The target is an antibiotic biosynthesis monooxygenase from Bacillota: MSNNRENVILYIRFKIKSGKKEEFRELLSANMRAMEHEPAFVSAVLSDDIDNSNEVTLFEIWKGTKESWLKEELPKPYRKRYENKLVDLIDERMISYLTPTNEWRTNLTNNKID

The starting binder is an antibody Fv: VH: QVQLQESGPGLVKPSETLSLTCTVSGFIKDGEYWHWVRQAPGKGLEWLGVIDINLMLAYNTPFTSRLTISVDTSKNQFSLKLSSVTAADTAVYYCAREYKDVIDHWGQGTLVTVSS VL: EIVLTQSPDFQSVTPKEKVTITCRASQSVESSLHWYQQKPDQSPKLLIKHASTLVSGIPSRFSGSGSGTDFTLTINSLEAEDAATYYCQQSYTFPYTFGQGTKLEIK

Predicted complex (target, then binder):
Amino acid sequence: MSNNRENVILYIRFKIKSGKKEEFRELLSANMRAMEHEPAFVSAVLSDDIDNSNEVTLFEIWKGTKESWLKEELPKPYRKRYENKLVDLIDERMISYLTPTNEWRTNLTNNKID
Amino acid sequence: QVQLQESGPGLVKPSETLSLTCTVSGFIKDGEYWHWVRQAPGKGLEWLGVIDINLMLAYNTPFTSRLTISVDTSKNQFSLKLSSVTAADTAVYYCAREYKDVIDHWGQGTLVTVSS
Amino acid sequence: EIVLTQSPDFQSVTPKEKVTITCRASQSVESSLHWYQQKPDQSPKLLIKHASTLVSGIPSRFSGSGSGTDFTLTINSLEAEDAATYYCQQSYTFPYTFGQGTKLEIK
Repeated sequence: MSNNRENVILYIRFKIKSGKKEEFRELLSANMRAMEHEPAFVSAVLSDDIDNSNEVTLFEIWKGTKESWLKEELPKPYRKRYENKLVDLIDERMISYLTPTNEWRTNLTNNKID
Repeated sequence: QVQLQESGPGLVKPSETLSLTCTVSGFIKDGEYWHWVRQAPGKGLEWLGVIDINLMLAYNTPFTSRLTISVDTSKNQFSLKLSSVTAADTAVYYCAREYKDVIDHWGQGTLVTVSS
Repeated sequence: EIVLTQSPDFQSVTPKEKVTITCRASQSVESSLHWYQQKPDQSPKLLIKHASTLVSGIPSRFSGSGSGTDFTLTINSLEAEDAATYYCQQSYTFPYTFGQGTKLEIK
């Protein structure tokens, strides 16, 4: 199976400690700025949980597999620094590794008359 | 206070797989990193690798082809398998906990001897 | 890989004297450098974390200093119980590495 054609999705949910949300967003933003320059990075969406104000989710898409991400991306120094600071800001983190199976998107149509 | 205890066979034949388990008091939690370190008789400390609850893995370079570290959160255990062992793998094996960049707790260590 | 070189390898010391052990990193580890004590047939014991922070319960005669590539562990008034092997260890990047160790003996 070719790694060049595989993507892995990371679905991450954070439960943020009371009073730490601003500091958490600053830390996360710094990590995202480093992350987005990695060759394997595809995209990410950061979301607030509508029903739980101290919860945040991150949906990341990377080239490769769960194994390659864990081996090649997670150990990088910028991520380790992020991880070490993160422990003071959150109560819990859940990570799911997902294989994309289908993608649906809308086409925006611009009706042009020539 | 967290406590760690190594367990497994103390004698392993050459070419076989060395297998150890570390049992952690309490729960294995996010933000903690779980290490294996060994020490050959009369020698210094040698870092082998690390795992966390999120399956972050890193191995010391000489061991990447022979070493497997795993975690079982339901049993509060993490494990080491080292394949194709030789006499050079005879050592005391320690499990250890890292929190906030610091390895702050160690198991008591278990001697594994590789001998015919 | 970051190589940590300790000096000296071995030192025989008179009680009450000051002991200095150095650790040099092959590249900057910032302050991610920690010191451990290991007595015979015992597990390593953390003494100093993050180059200079004394761990709770460790005697105040122990201190650490440095950043970047050059680090020092100091025992200001050596006690007989301090006879042990001392290791520096970096956690700046994987693979983690240890210095080769410094063995202290009492004269």

The site spans a helical stretch from K66 to D88 and a strand from E92 to Y97. It mixes hydrophobic residues (W69, L70, L74, V87, I95) with charged ones (K66, K80, R81, E83, D88, R93). Binder residues are marked HC (heavy chain) or LC (light chain) and numbered sequentially along each chain; unmarked residues are the target's. All structures and binding effects here come from computation rather than experiment. Each step modifies the parent, the best design so far.

## Step 1: HC 31 and 55

Problem: What do the larger side chains of HC G31K and HC L55Y do?

Solution: Predicted affinity decreases sharply. The original residues only graze V87 and L70, respectively. Crowding is possible, but the variant cannot be placed reliably, so the cause is uncertain.

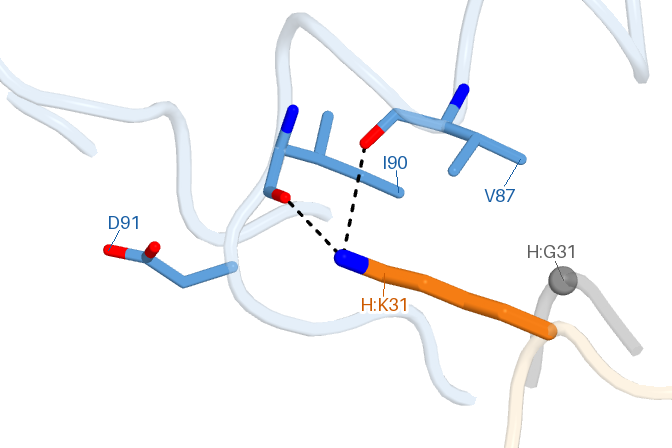
HC G31K near V87, I90 and D91, with the old residue gray, the new orange and the target's blue. The close-ups each come from a single predicted structure, whose polar contacts are dashed; the text counts only contacts that most of the models share.

## Step 2: Moving aromatics

Problem: How do HC D30Y, HC Y33N, HC Y99S and LC F94E fare together?

Solution: They score far below the parent, with no dependable binding mode. They remove a salt bridge to R93 and aromatic packing against P75, K80 and V87; any of these losses could matter.

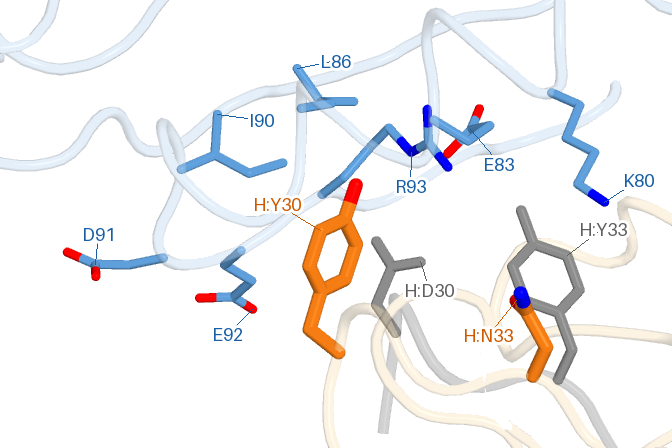
HC D30Y and HC Y33N near K80, E83 and R93.

## Step 3: HC 57 and LC 94

Problem: What follows from HC L57H with LC F94R?

Solution: Predicted affinity is about unchanged, so the parent stays. The histidine hydrogen-bonds to E67 and rests against L70, which the leucine only brushed. The arginine trades packing on P75 and K80 for a positive charge beside K80. Gain and loss may cancel.

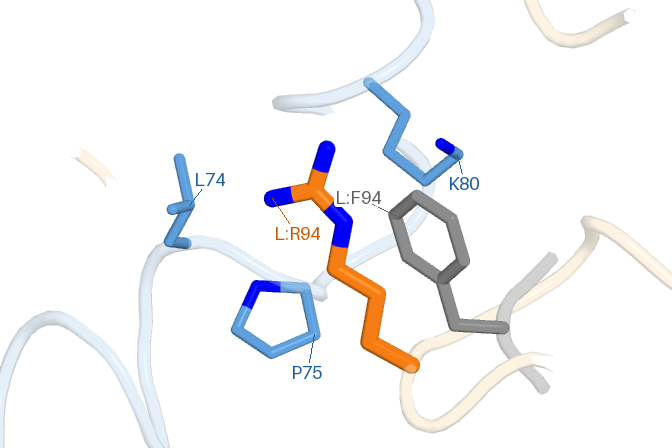
LC F94R near L74, P75 and K80.

## Step 4: HC 101

Problem: What does HC D101S do in CDR-H3?

Solution: It is expected to hurt greatly. The aspartate forms a salt bridge with K80, and the variant has no reliable placement. The missing charge may matter in this parent, or serine itself may suit the loop poorly.

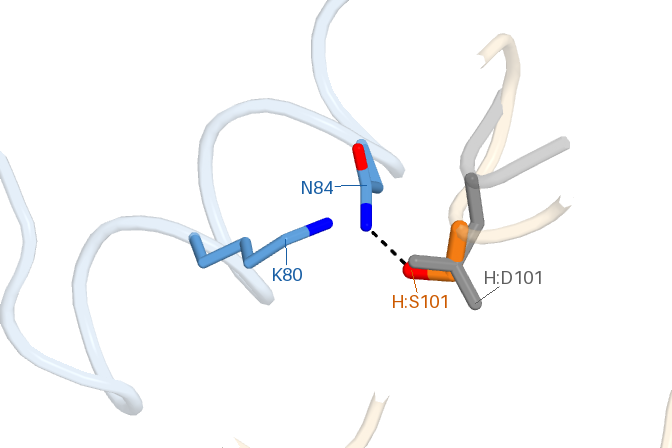
HC D101S near K80 and N84.

## Step 5: HC 33

Problem: How does a larger ring, HC Y33W, fare in CDR-H1?

Solution: It is predicted to bind far better and becomes the parent. Tyrosine lies against K80, whereas tryptophan reaches L74. Packing also appears between HC M56 and I95, HC L57 and L70, and LC Y92 and P77. The broader ring probably seats the binder better on the hydrophobic patch.

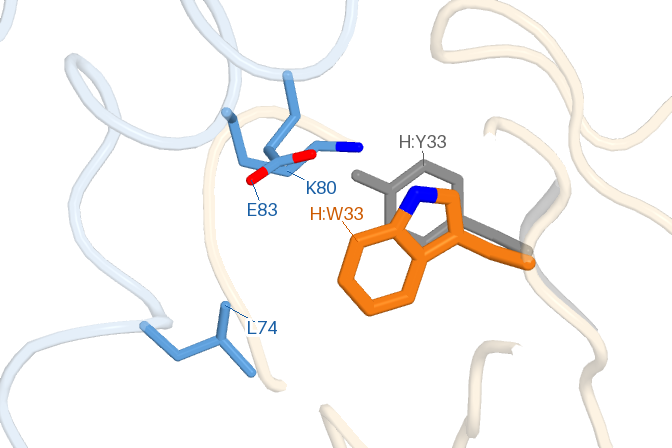
HC Y33W near L74, K80 and E83.

## Step 6: HC 30

Problem: What happens when HC D30N removes a charge from CDR-H1?

Solution: It scores level with the parent and is not kept. The R93 salt bridge gives way to E92 packing and a hydrogen bond to R93's backbone. HC N54 also gains bonds to the strand's backbone, plausibly compensating.

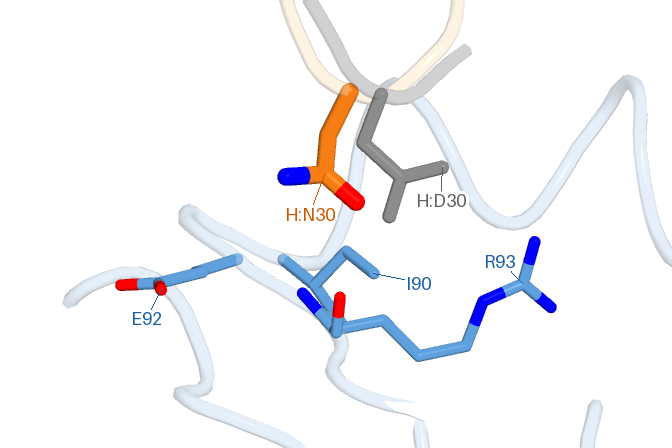
HC D30N near E92 and R93.

## Step 7: Across four loops

Problem: What comes of HC D30W, HC N54G, HC K100Y and LC F94R?

Solution: The variant is expected to be a much weaker binder. Although the tryptophan packs broadly around I90, glycine gives up I95 packing and the Y97 backbone bond. Tyrosine reduces the D88 salt bridge to a hydrogen bond, and arginine pairs with E83 but sits near positive K80. The blame cannot be divided.

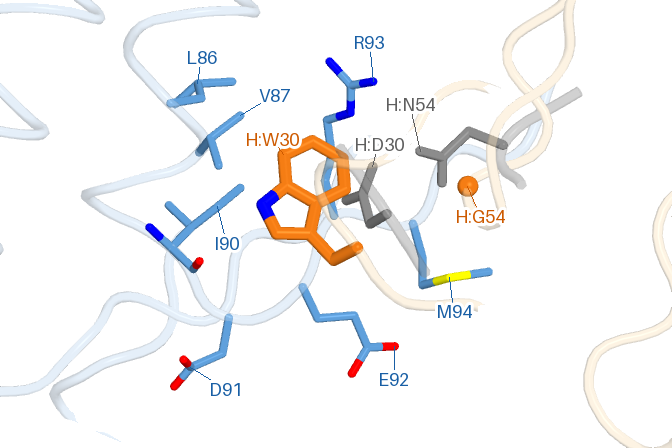
HC D30W and HC N54G near L86, I90, D91 and R93.

## Step 8: HC 54 and 56

Problem: How does CDR-H2 respond to HC N54E and HC M56F?

Solution: Predicted affinity decreases steeply, and no trustworthy complex emerges. In the parent, asparagine meets I95 and Y97, while methionine lies among L70, L74 and I95. A charge or a rigid ring may fit poorly there.

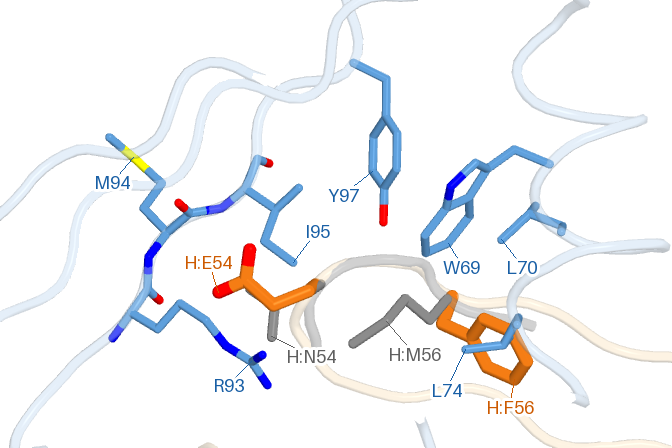
HC M56F and HC N54E, overlaid on the parent's pose, near L70, L74, I95 and Y97.

## Step 9: HC 99 and the light chain

Problem: What do HC Y99F, LC E30A, LC S91Y and LC Y96R do?

Solution: They are expected to hurt. Phenylalanine keeps the V87 packing, but none of the new LC residues holds a steady contact. Losing the LC E30 salt bridge to R81 and the LC Y96 hydrogen bond to K80 probably contributes.

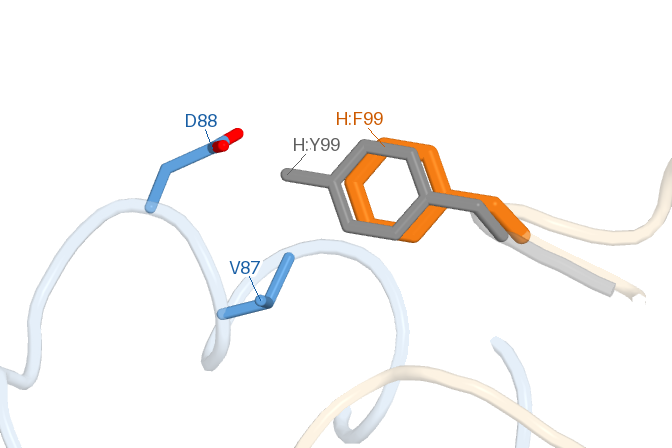
HC Y99F near V87 and D88.

## Step 10: HC 55 and LC 94

Problem: How do the hydrophobic substitutions HC L55F and LC F94V compare with the parent?

Solution: They score far below it. HC F55, like the leucine, only skims the target. Valine keeps P75 but loses L74 and K80, suggesting it is too short, though its effect is not isolated.

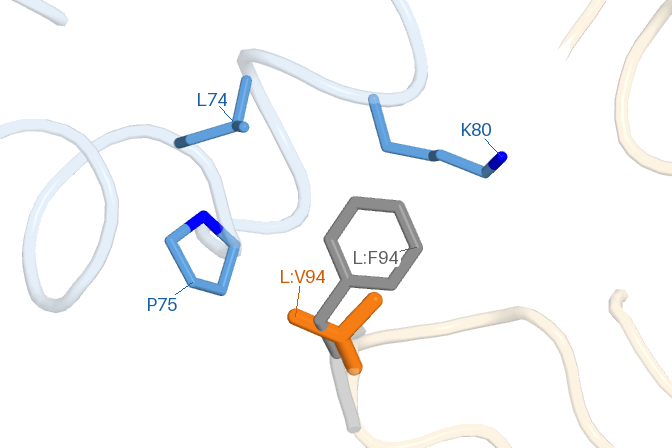
LC F94V near L74, P75 and K80.

## Step 11: HC 56 and LC 93

Problem: What about HC M56L with LC T93S?

Solution: Predicted binding hardly moves, and the parent stays. Leucine exchanges L70 for W69 while keeping L74 and I95. Serine exchanges a hydrogen bond to P75's backbone for P77 packing. The trades appear to balance.

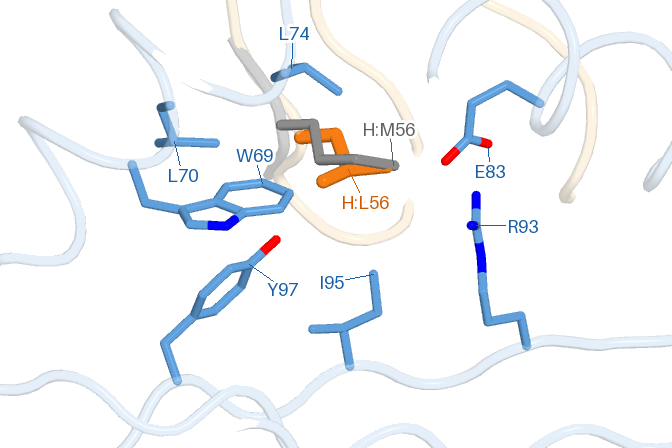
HC M56L near W69, L70, L74 and I95.

## Step 12: HC 31 and LC 94

Problem: What results from pairing HC G31P with LC F94R?

Solution: The pair is predicted to bind far worse. Proline gains V87 packing, but arginine loses L74 and brings like charge near K80, and HC N54 loses its Y97 bond. Since the arginine is tolerated in step 3, the proline or the different surroundings may share responsibility.

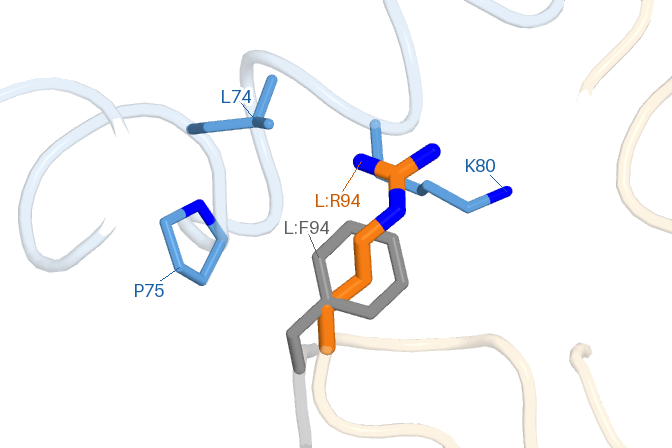
LC F94R beside L74, P75 and K80.

## Step 13: LC 94

Problem: What does LC F94L do alone in CDR-L3?

Solution: It scores about the same and is not kept. Leucine loses K80 but still reaches L74 and P75, so an aromatic ring seems optional here.

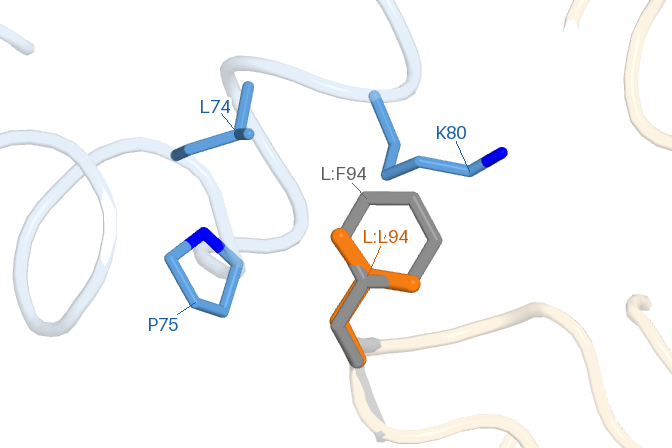
LC F94L near L74, P75 and K80.

## Step 14: A ring and the backbone

Problem: How do HC W33Y, HC L57P, HC V102P and LC T93G fare?

Solution: They are expected to hurt badly, leaving no credible pose. The residues contacting L74, L70 and P75's backbone are replaced, and step 5 is undone. The prolines and glycine may also reshape the loops.

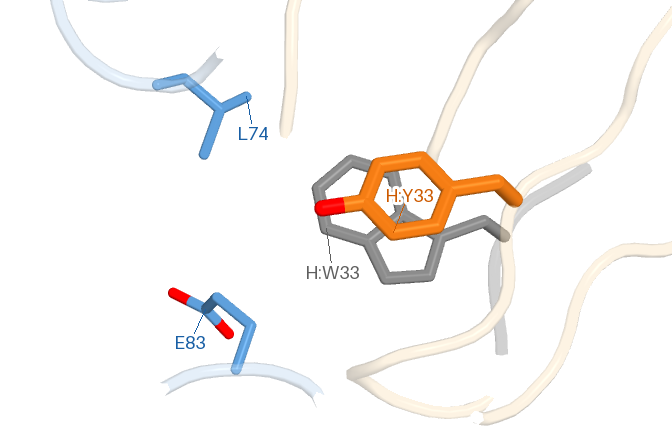
HC W33Y near L74 and E83.

## Step 15: HC 101 and LC 95

Problem: What happens with HC D101G and LC P95L?

Solution: Predicted affinity increases, and this becomes the parent. Glycine loses the K80 salt bridge but keeps the backbone hydrogen bond to N84. Leucine reaches P75, where proline had no stable contact, while HC W33 and LC F94 shift onto E83. Despite step 4, the bridge is dispensable here, perhaps through new packing or glycine's flexibility.

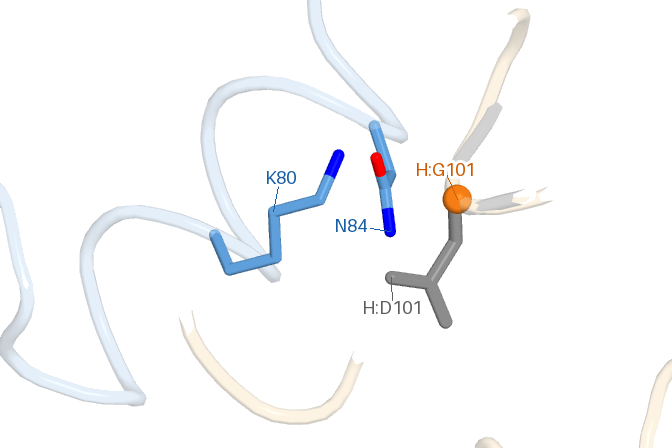
HC D101G near K80 and N84.

## Step 16: HC 56

Problem: What does HC M56L do by itself?

Solution: Predicted affinity holds steady, so the parent stays. Leucine again swaps L70 for W69. HC D52 gains a salt bridge to R93 and HC N54 gains bonds to the strand's backbone, yet these bring no evident benefit.

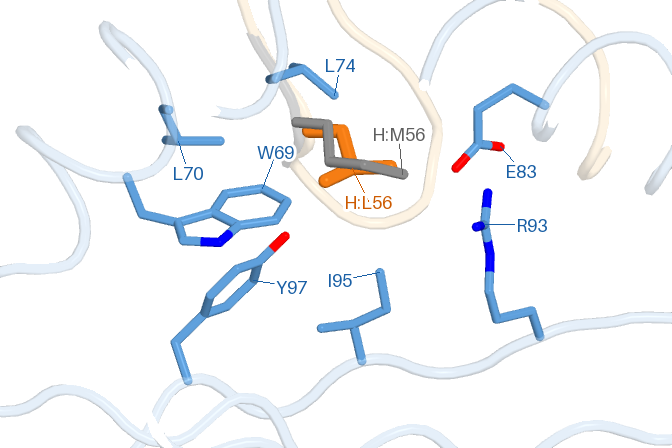
HC M56L among W69, L70, L74 and I95.

## Step 17: CDR-H1 and CDR-H2

Problem: What do HC D30N, HC L55D, HC M56L and HC L57H do together?

Solution: The variant is expected to be a stronger binder and becomes the parent. Aspartate turns a glancing contact into a salt bridge with K66. Asparagine bonds to R93's backbone, leucine meets W69 and I95, and histidine keeps L70. Since HC D30N and HC M56L are each neutral alone, the K66 bridge is a plausible but unisolated cause.

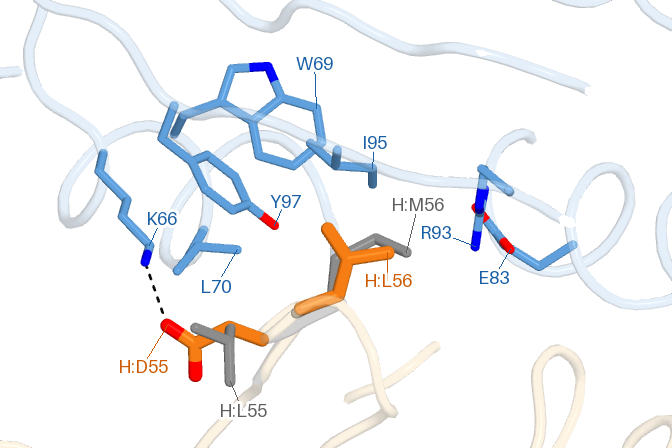
HC M56L and HC L55D near K66, W69, L70 and I95.

## Step 18: HC 99

Problem: What happens when HC Y99F removes a hydroxyl from CDR-H3?

Solution: It scores level with the parent, which stays. Either ring lies against V87, so the hydroxyl appears to add little.

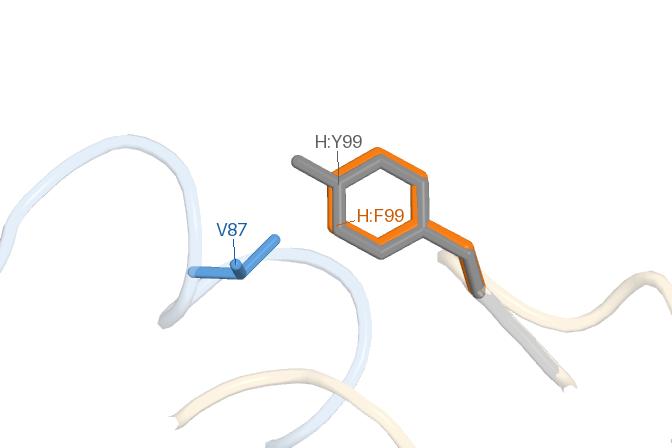
HC Y99F beside V87.

## What the target favors

The best design comes from step 17: VH: QVQLQESGPGLVKPSETLSLTCTVSGFIKNGEWWHWVRQAPGKGLEWLGVIDINDLHAYNTPFTSRLTISVDTSKNQFSLKLSSVTAADTAVYYCAREYKGVIDHWGQGTLVTVSS VL: EIVLTQSPDFQSVTPKEKVTITCRASQSVESSLHWYQQKPDQSPKLLIKHASTLVSGIPSRFSGSGSGTDFTLTINSLEAEDAATYYCQQSYTFLYTFGQGTKLEIK

It carries HC D30N, HC Y33W, HC L55D, HC M56L, HC L57H, HC D101G and LC P95L. It is predicted to bind far better than the start, with a confidently modelled interface.

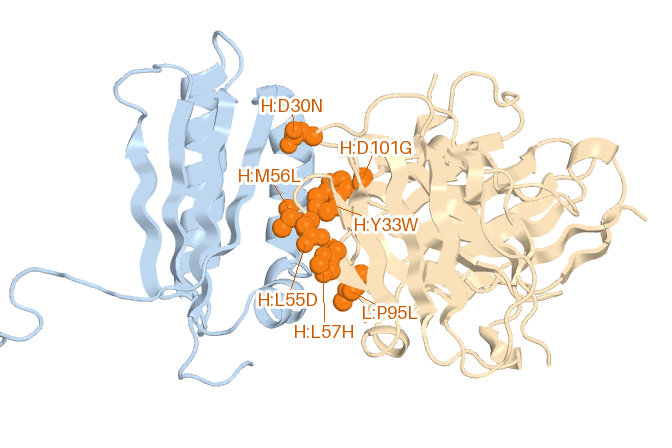
The final complex, with the target pale blue, the binder pale orange and changed side chains as orange spheres.

The predictions favor a hydrophobic center. Tryptophan at HC 33 is the only gain traced to a single substitution. Around it, methionine or leucine at HC 56 covers I95, phenylalanine or leucine at LC 94 reaches L74, and tyrosine or phenylalanine at HC 99 covers V87. LC L95 with HC G101 is favored as a pair.

Complementary charges surround this center in the model: HC D55 with K66, HC D52 with R93, HC E98 with K80, HC K100 with D88 and LC E30 with R81. Asparagines at HC 30 and HC 54 hydrogen-bond to the strand's backbone.

The predictions disfavor serine at HC 101, at least in the starting design. With less certainty, because these substitutions come in groups, they also argue against replacing HC G31, HC N54, LC E30 or LC Y96, putting aromatics at HC 55 or HC 56, and placing a short or charged side chain at LC 94.